# Side-chain replacements in a nanobody designed against a PadR family regulator

The target was a bacterial PadR family transcriptional regulator.

Target sequence: MDVQLKRGILGGMVLSILKSGDTYGYELTEKITRQLDIAEMTLYPILRRFETQGCLTTYSIEYGGRLRKYYRITPEGRKKLAEIKAELIELRQIIDSIIGGDGIGGHSNE

Starting nanobody, numbered sequentially along the chain: QLQLVESGGGLVQPGGSLRLSCEASGFTFSISNMAWYRQAPGKQRELVAFITSVGGADYADSVKGRFTISRDNAKNTVYLQMNSLRPEDTAIYYCAKIEVDFGGGLKTYWGKGTPVTVSS

This is the structural model for those sequences.
């Protein structure tokens, strides 16, 4: 899968999951890896980038002296998710044209 | 005014079950994160279970598999189903609202607590 396509999908998945509710890192990883075979190391840079961009914020809940870091989508993150969805819809239309279409460049000489 | 009213505590034998309820008022419950904490004599208050506004739940390791947190947004109520109770579960159980500000800071609002005793 192309790097640009993989990034668009993964970013959209992260924000879509967080739109459904606050989630901690392990749970987020579990939800994504059930659907997309990716290394956990790929996910962390995306989360950090979204946090730096203001698309999500974090907070910690203490469990018996251990901290769990929760991620929460912000209004900017919801806006970013909408942009990603729009891009994916455009890509789907192009893909549909490529896979199902027959009018691109081909004609017989006869 | 914000109120959290716990009920369902009491005395139970080891291996028994209890269901705690917390009725909330004075805030928008459906968008709020809720939790149950407990405090045994001489110990610090500890988180038992946490539930997000949309039902995502997590638990302290000591109660995982035995306790279940749930919520009913229509009734503004959060529950804690406690199964396979042990003497170590003896504590005062507190319902809590956990508020997260825009900067990620936490503020916790507490109920009065409901005592649970698991008698050996």
């Amino acid at each position: 899968m192309d790097v640009q396509l993989k990034r668009g999908i993964l970013g959209g998945m992260v924000l879509s999951i967080l739109k459904s509710g606050d989630t901690y890192g392990y749970e987020l990883t579990e939800k994504i890896t059930r659907q997309l075979d990716i290394a956990e190391m790929t996910l962390y840079p995306i989360l950090r980038r979204f946090e730096t961009q203001g698309c999500l914020t974090t907070y910690s809940i203490e469990y018996g002296g251990r901290l769990r870091k929760y991620y929460r989508i912000t209004p900017e993150g919801r806006k970013k998710l909408a942009e990603i969805k729009a891009e994916l819809i455009e890509l789907r239309q192009i893909i549909d044209s490529i896979i199902g279409g027959d009018g691109i460049g081909g004609h017989s000489n006869e | 005014q914000l109120q959290l009213v716990e009920s369902g505590g009491g005395l139970v034998q080891p291996g028994g079950s209890l269901r705690l309820s917390c009725e909330a008022s004075g805030f928008t419950f459906s968008i709020s994160n809720m939790a149950w904490y407990r405090q045994a004599p001489g110990k610090q208050r500890e988180l038992v279970a946490f539930i997000t506004s949309v039902g995502g739940a997590d638990y302290a390791d000591s109660v995982k598999g035995r306790f279940t947190i749930s919520r009913d947004n229509a009734k503004n109520t959060v529950y804690l189903q406690m199964n396979s109770l042990r003497p170590e579960d003896t504590a005062i159980y507190y319902c809590a609202k956990i508020e997260v500000d825009f900067g990620g800071g936490l503020k916790t609002y507490w109920g009065k607590g409901t005592p649970v005793t698991v008698s050996s």

All structures and outcomes described here were predicted by computation, and none was measured in an experiment.

## The CDR2 face and the CDR3 loop

The first design changed binder phenylalanine 50 to methionine and aspartate 58 to glutamate. In the starting nanobody, the initial reference, Phe50 lay against target Ile61, Tyr63 and Tyr70, while Asp58 touched target Tyr63 and formed a salt bridge with Arg68. Predicted binding was greatly reduced. No reliable bound arrangement emerged, and the effects of the two replacements could not be separated.

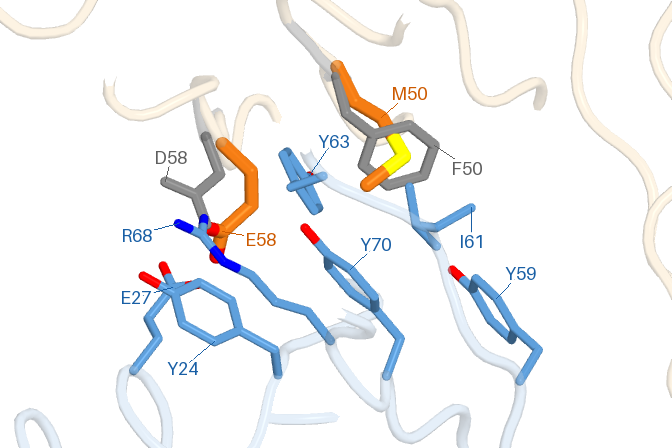
Phenylalanine 50 to methionine and aspartate 58 to glutamate, overlaid on the reference pose, with old side chains gray, new ones orange and target residues, including Ile61, Tyr63 and Arg68, blue. Each close-up shows one of several predicted models, with close polar atoms joined by dashes; some don't hold up in repeat predictions, and the text doesn't count them.

The second design changed valine 54 to leucine and leucine 106 to arginine. Val54 had rested on target Ser20, and Leu106 on target Tyr59. Predicted affinity was lower. The new contacts were uncertain, but either extra bulk at 54 or a charge in place of a hydrophobic contact at 106 could have been responsible.

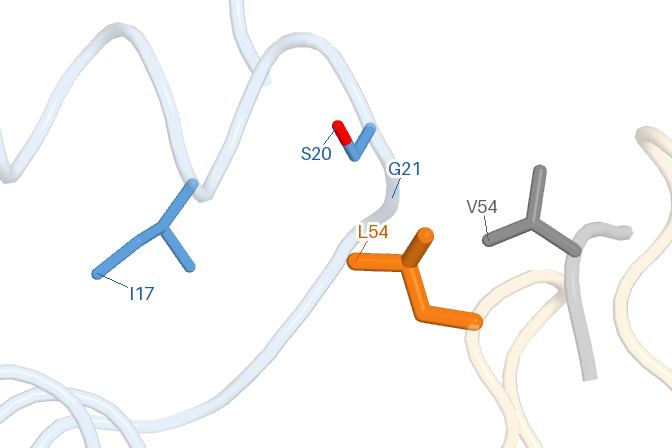
Valine 54 to leucine, beside target Ile17, Ser20 and Gly21.

In CDR3, glycine 104 to tyrosine altered a residue that only grazed target Thr57, Thr58 and Tyr59. The predicted effect was strongly negative. The nanobody could not be placed with confidence; possibly the ring lacked room beside this strand, or the loop needed the backbone freedom of glycine.

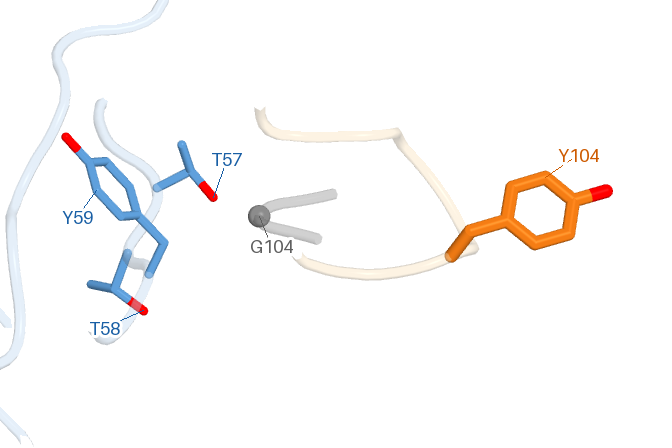
Glycine 104 to tyrosine, overlaid on the reference pose near target Thr57, Thr58 and Tyr59.

Aspartate 58 to phenylalanine exchanged the acidic neighbour of target Tyr63 and Arg68 for an aromatic ring. This was predicted to weaken binding substantially. Although no dependable complex was obtained, phenylalanine cannot form a salt bridge, which suggested that the charge pairing mattered.

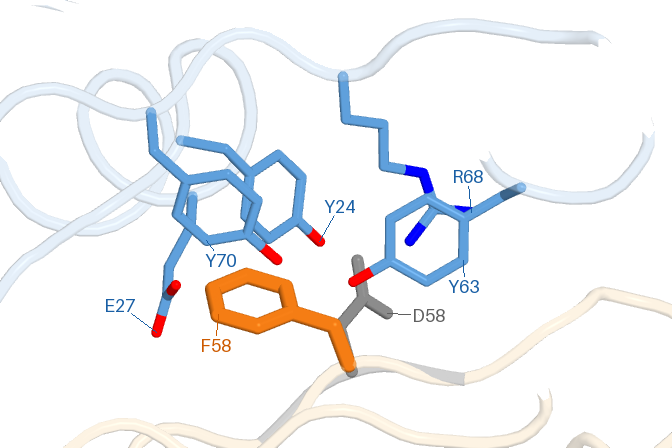
Aspartate 58 to phenylalanine, superimposed on the reference pose with target Tyr63, Arg68 and Tyr70.

The next design combined phenylalanine 50 to tyrosine with valine 100 to leucine. Phe50 had contacted target Ile61, Tyr63 and Tyr70; Val100 had touched target Tyr59 and made a backbone hydrogen bond to Arg72. Predicted affinity was much lower, and the binding geometry was unresolved. A hydroxyl may have been costly to bury at 50, although the leucine could also have contributed.

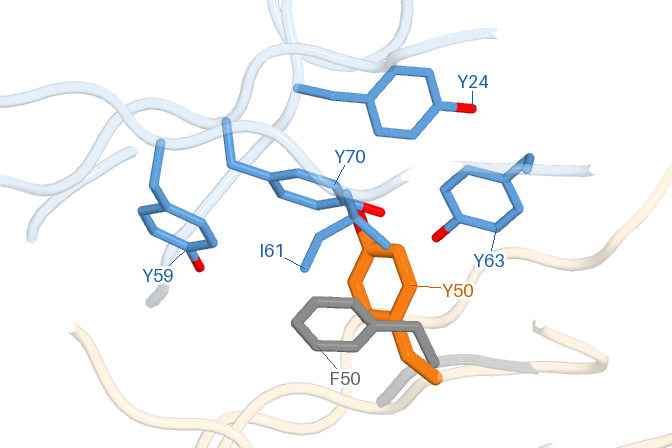
Phenylalanine 50 to tyrosine, overlaid on the reference pose among target Ile61, Tyr63 and Tyr70.

The same two sets of contacts were involved when phenylalanine 50 to leucine was paired with valine 100 to phenylalanine. Predicted binding was sharply reduced. Without a trustworthy structure, losing a ring at one position could not be distinguished from adding one at the other.

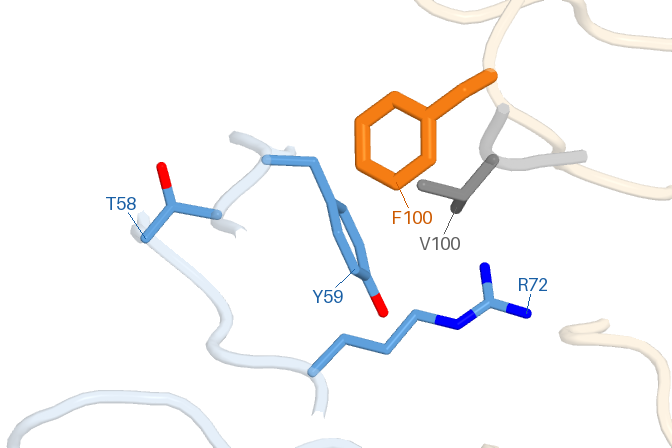
Valine 100 to phenylalanine, laid onto the reference pose beside target Thr58, Tyr59 and Arg72.

Valine 100 to proline was then combined with glycine 103 to lysine. Val100 had engaged target Tyr59 and Arg72, whereas Gly103 scarcely reached target Thr57. Predicted binding was improved, and this design became the reference. Pro100 lay against both Tyr59 and Arg72 without the earlier hydrogen bond, and Lys103 found no lasting partner. Elsewhere, target Arg66 gained a salt bridge from binder Asp58 and a backbone hydrogen bond from the binder's own Tyr59, while binder Ile98 lost contact with target Ile61. Proline may have stiffened the loop in a suitable shape, but neither replacement was tested alone.

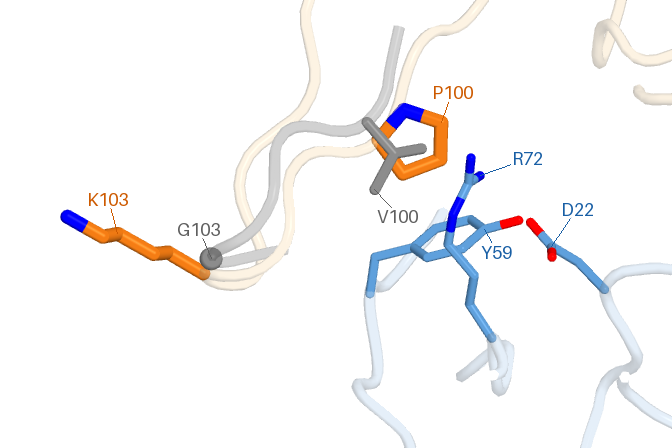
Valine 100 to proline and glycine 103 to lysine, with target Asp22, Tyr59 and Arg72.

## Contacts with the target strands

On this background, phenylalanine 50 to leucine was made alone, at the contact with target Ile61, Tyr63 and Tyr70. Predicted affinity was far lower. Leu50 still reached Ile61 and Tyr70 but not Tyr63. The hydrogen bond from binder Tyr59 to target Arg66 also disappeared, although binder Val54 gained contact with target Ser20. The smaller side chain apparently could not span the patch that the flat ring had covered.

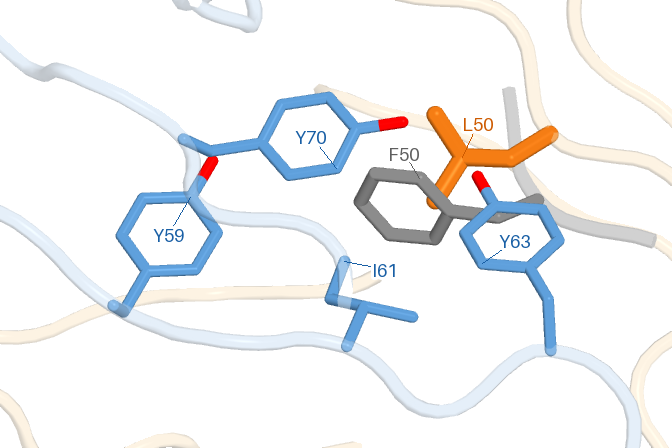
Phenylalanine 50 to leucine, among target Ile61, Tyr63 and Tyr70.

Phenylalanine 50 to tryptophan came together with threonine 52 to histidine. Both original residues touched target Tyr70, with Phe50 also covering Ile61 and Tyr63. The pair was predicted to weaken binding severely. No convincing complex formed, perhaps because two enlarged neighbours crowded the same surface.

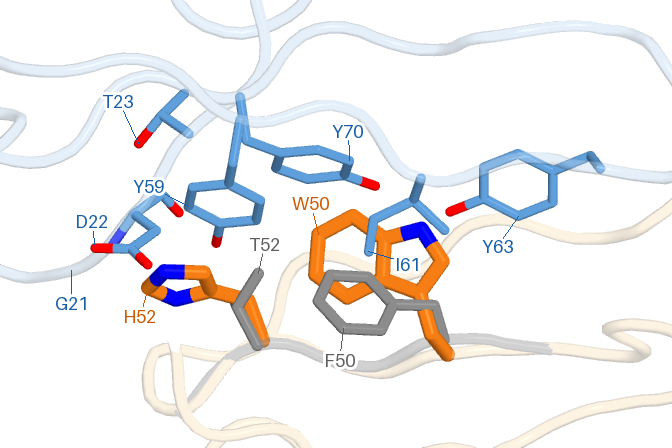
Phenylalanine 50 to tryptophan and threonine 52 to histidine, overlaid on the reference pose near target Asp22, Ile61, Tyr63 and Tyr70.

Proline 100 to tyrosine replaced the residue lying against target Tyr59 and Arg72. The predicted effect was large and negative. The new contacts could not be assigned, but the site seemed to prefer a compact residue, a constrained backbone, or both.

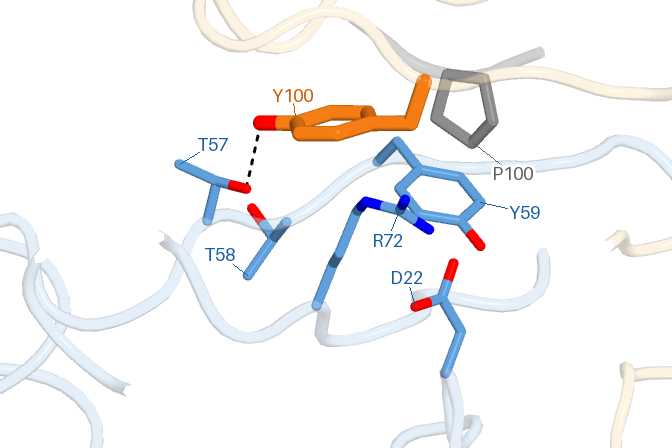
Proline 100 to tyrosine, beside target Tyr59 and Arg72.

Aspartate 58 to tyrosine altered a residue that now touched target Tyr63 and paired with both Arg66 and Arg68. Predicted binding was greatly reduced, with no reliable placement of the nanobody. As with phenylalanine, a ring was probably a poor substitute for a carboxylate beside these arginines.

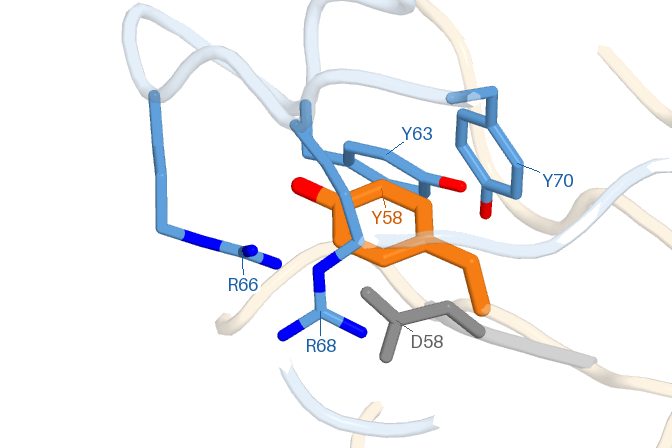
Aspartate 58 to tyrosine, superimposed on the reference pose with target Tyr63, Arg66 and Arg68.

Aspartate 101 to proline changed a CDR3 residue that merely brushed target Thr57. Predicted affinity was much lower. Pro101 made no persistent contact, while binder Val54 and Ile98 gained contacts with target Ser20 and Ile61, respectively. These changes did not explain the loss; consecutive prolines may have strained the loop.

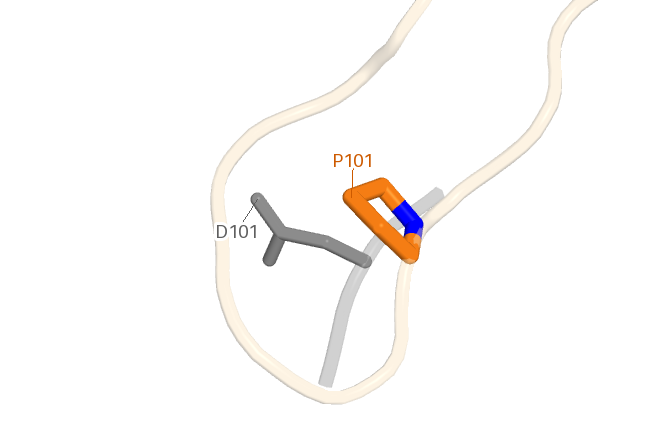
Aspartate 101 to proline, with no target residue near enough to be drawn.

Serine 53 to threonine was paired with proline 100 to tyrosine. Ser53 had lightly touched target Ser20 and Gly21, and Pro100 had rested on target Tyr59 and Arg72. The predicted effect was strongly negative, and the pose was uncertain. Tyr100 alone had caused a large loss, so little could be inferred about Thr53.

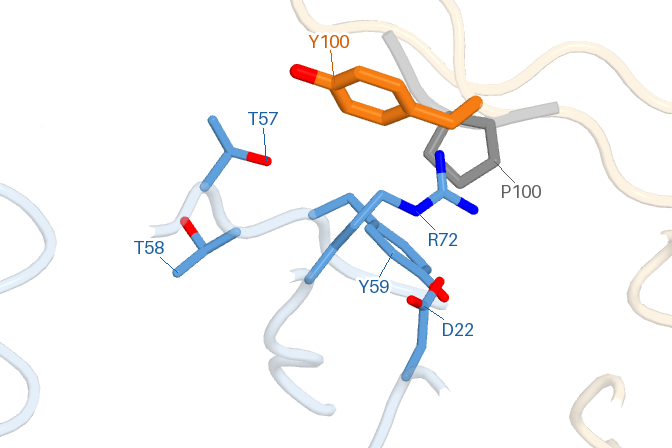
Proline 100 to tyrosine, with target Thr58, Tyr59 and Arg72.

## The target helix and loop region and its neighbouring strands

Valine 54 to tryptophan enlarged a side chain that sat against target Gly21 in the reference. Predicted binding was reduced. Trp54 reached target Ile17, Ser20, Gly21 and Lys31, so broader contact was not in itself beneficial. Accommodating the indole may have compromised the fit elsewhere.

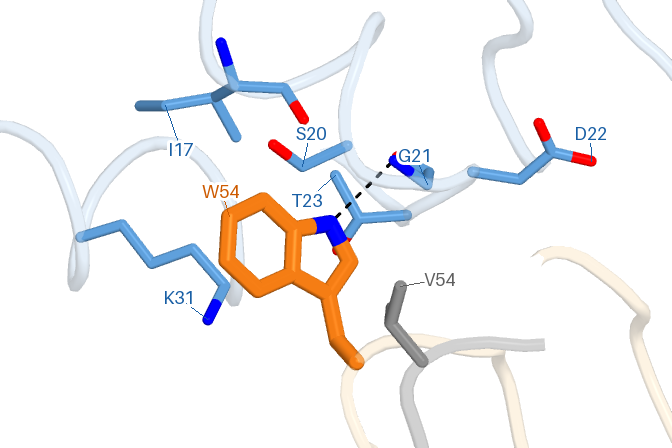
Valine 54 to tryptophan, among target Ile17, Ser20, Gly21 and Lys31.

Another design combined asparagine 33 to tyrosine with valine 54 to tyrosine. Asn33, in CDR1, had hydrogen-bonded to target Asp22 and Tyr59, while Val54 touched target Gly21. Predicted affinity was far lower, and no bound structure could be trusted. Lost hydrogen bonds and added bulk were both plausible causes.

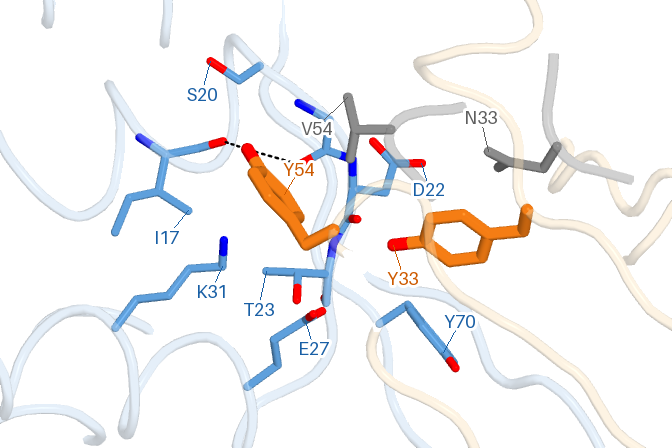
Asparagine 33 to tyrosine and valine 54 to tyrosine, near target Ser20, Gly21 and Asp22.

Glycine 56 to threonine added a side chain at a CDR2 position with no stable target contact. The replacement was predicted to strengthen binding and was carried into the reference. Thr56 lay against target Tyr24 and Glu27 and hydrogen-bonded to the latter. Binder Thr52 gained contact with target Asp22, including a hydrogen bond to its backbone, and binder Val54 again met target Ser20. Threonine, with its methyl and hydroxyl groups, probably suited this partly aromatic, partly polar surface.

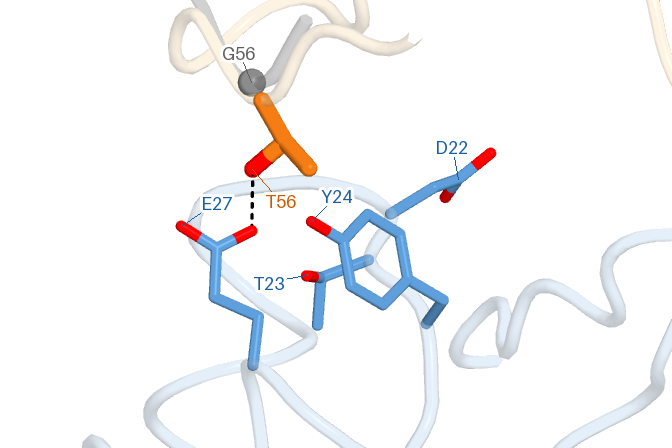
Glycine 56 to threonine, beside target Asp22, Tyr24 and Glu27.

Phenylalanine 50 to valine was next combined with glycine 104 to aspartate. Phe50 still covered target Ile61, Tyr63 and Tyr70, and Gly104 skimmed target Thr58 and Tyr59. Predicted binding was greatly reduced. The complex was poorly defined, and either replacement could have been responsible, since both positions had been sensitive to single changes.

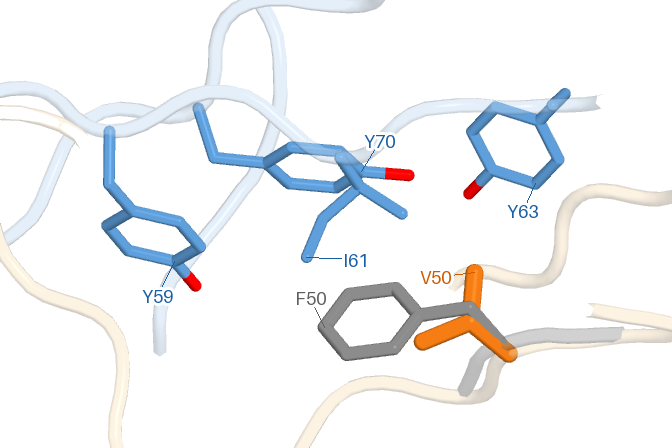
Phenylalanine 50 to valine, overlaid on the reference pose among target Ile61, Tyr63 and Tyr70.

Valine 54 to glycine removed the side chain resting on target Ser20 and Gly21. Predicted affinity was higher, and the replacement was retained. Gly54 made only marginal contact with those residues, so added packing did not account for the gain. Less bulk or a more flexible backbone may have let CDR2 settle, consistent with the losses in designs carrying leucine, tryptophan or tyrosine here.

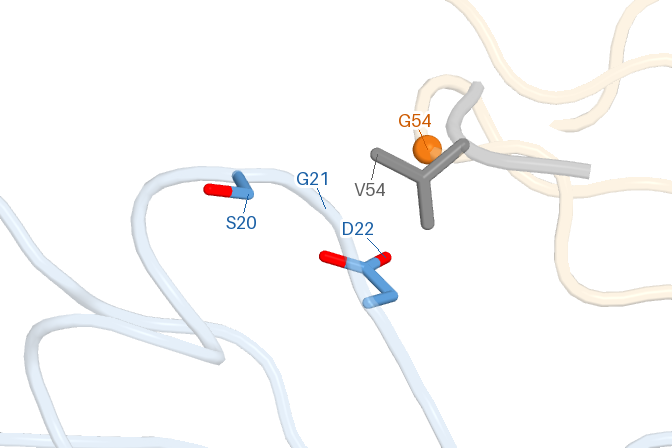
Valine 54 to glycine, beside target Ser20, Gly21 and Asp22.

## The interface as a whole

This last design was the best overall, with much higher predicted affinity than the starting nanobody, from which it differed by Gly54, Thr56, Pro100 and Lys103.

Final sequence: QLQLVESGGGLVQPGGSLRLSCEASGFTFSISNMAWYRQAPGKQRELVAFITSGGTADYADSVKGRFTISRDNAKNTVYLQMNSLRPEDTAIYYCAKIEPDFKGGLKTYWGKGTPVTVSS

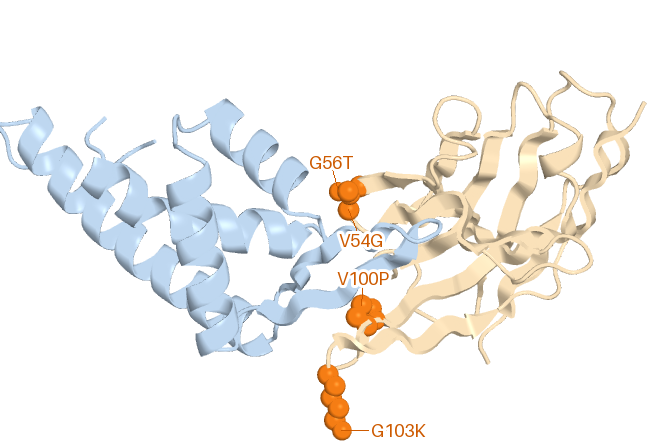
The final complex, with the target pale blue, the binder pale orange and side chains that differ from the start as orange spheres.

The predictions favored a binder with phenylalanine at 50, spanning target Ile61, Tyr63 and Tyr70, and aspartate at 58, pairing with target Arg66 and Arg68. Binder Leu47 added packing against Tyr63. Arg66 was further held by binder Asp61 and a backbone hydrogen bond from binder Tyr59, despite the like charge of binder Lys64 nearby.

Toward the target helix and loop, the predictions favored small or polar residues: threonine at 56 for target Tyr24 and Glu27, and glycine at 54. Binder Asn33 and Thr52 supplied hydrogen bonds to target Asp22, although neither was varied alone. In CDR3, the preferred design placed compact Pro100 and hydrophobic Leu106 against target Tyr59, while the contribution of Lys103 remained unknown.

The clearest replacements to avoid, each predicted to weaken binding on its own, were leucine at 50, phenylalanine or tyrosine at 58, tryptophan at 54, tyrosine at 100 or 104, and proline at 101. Every design that introduced a new aromatic side chain had lower predicted affinity than its reference.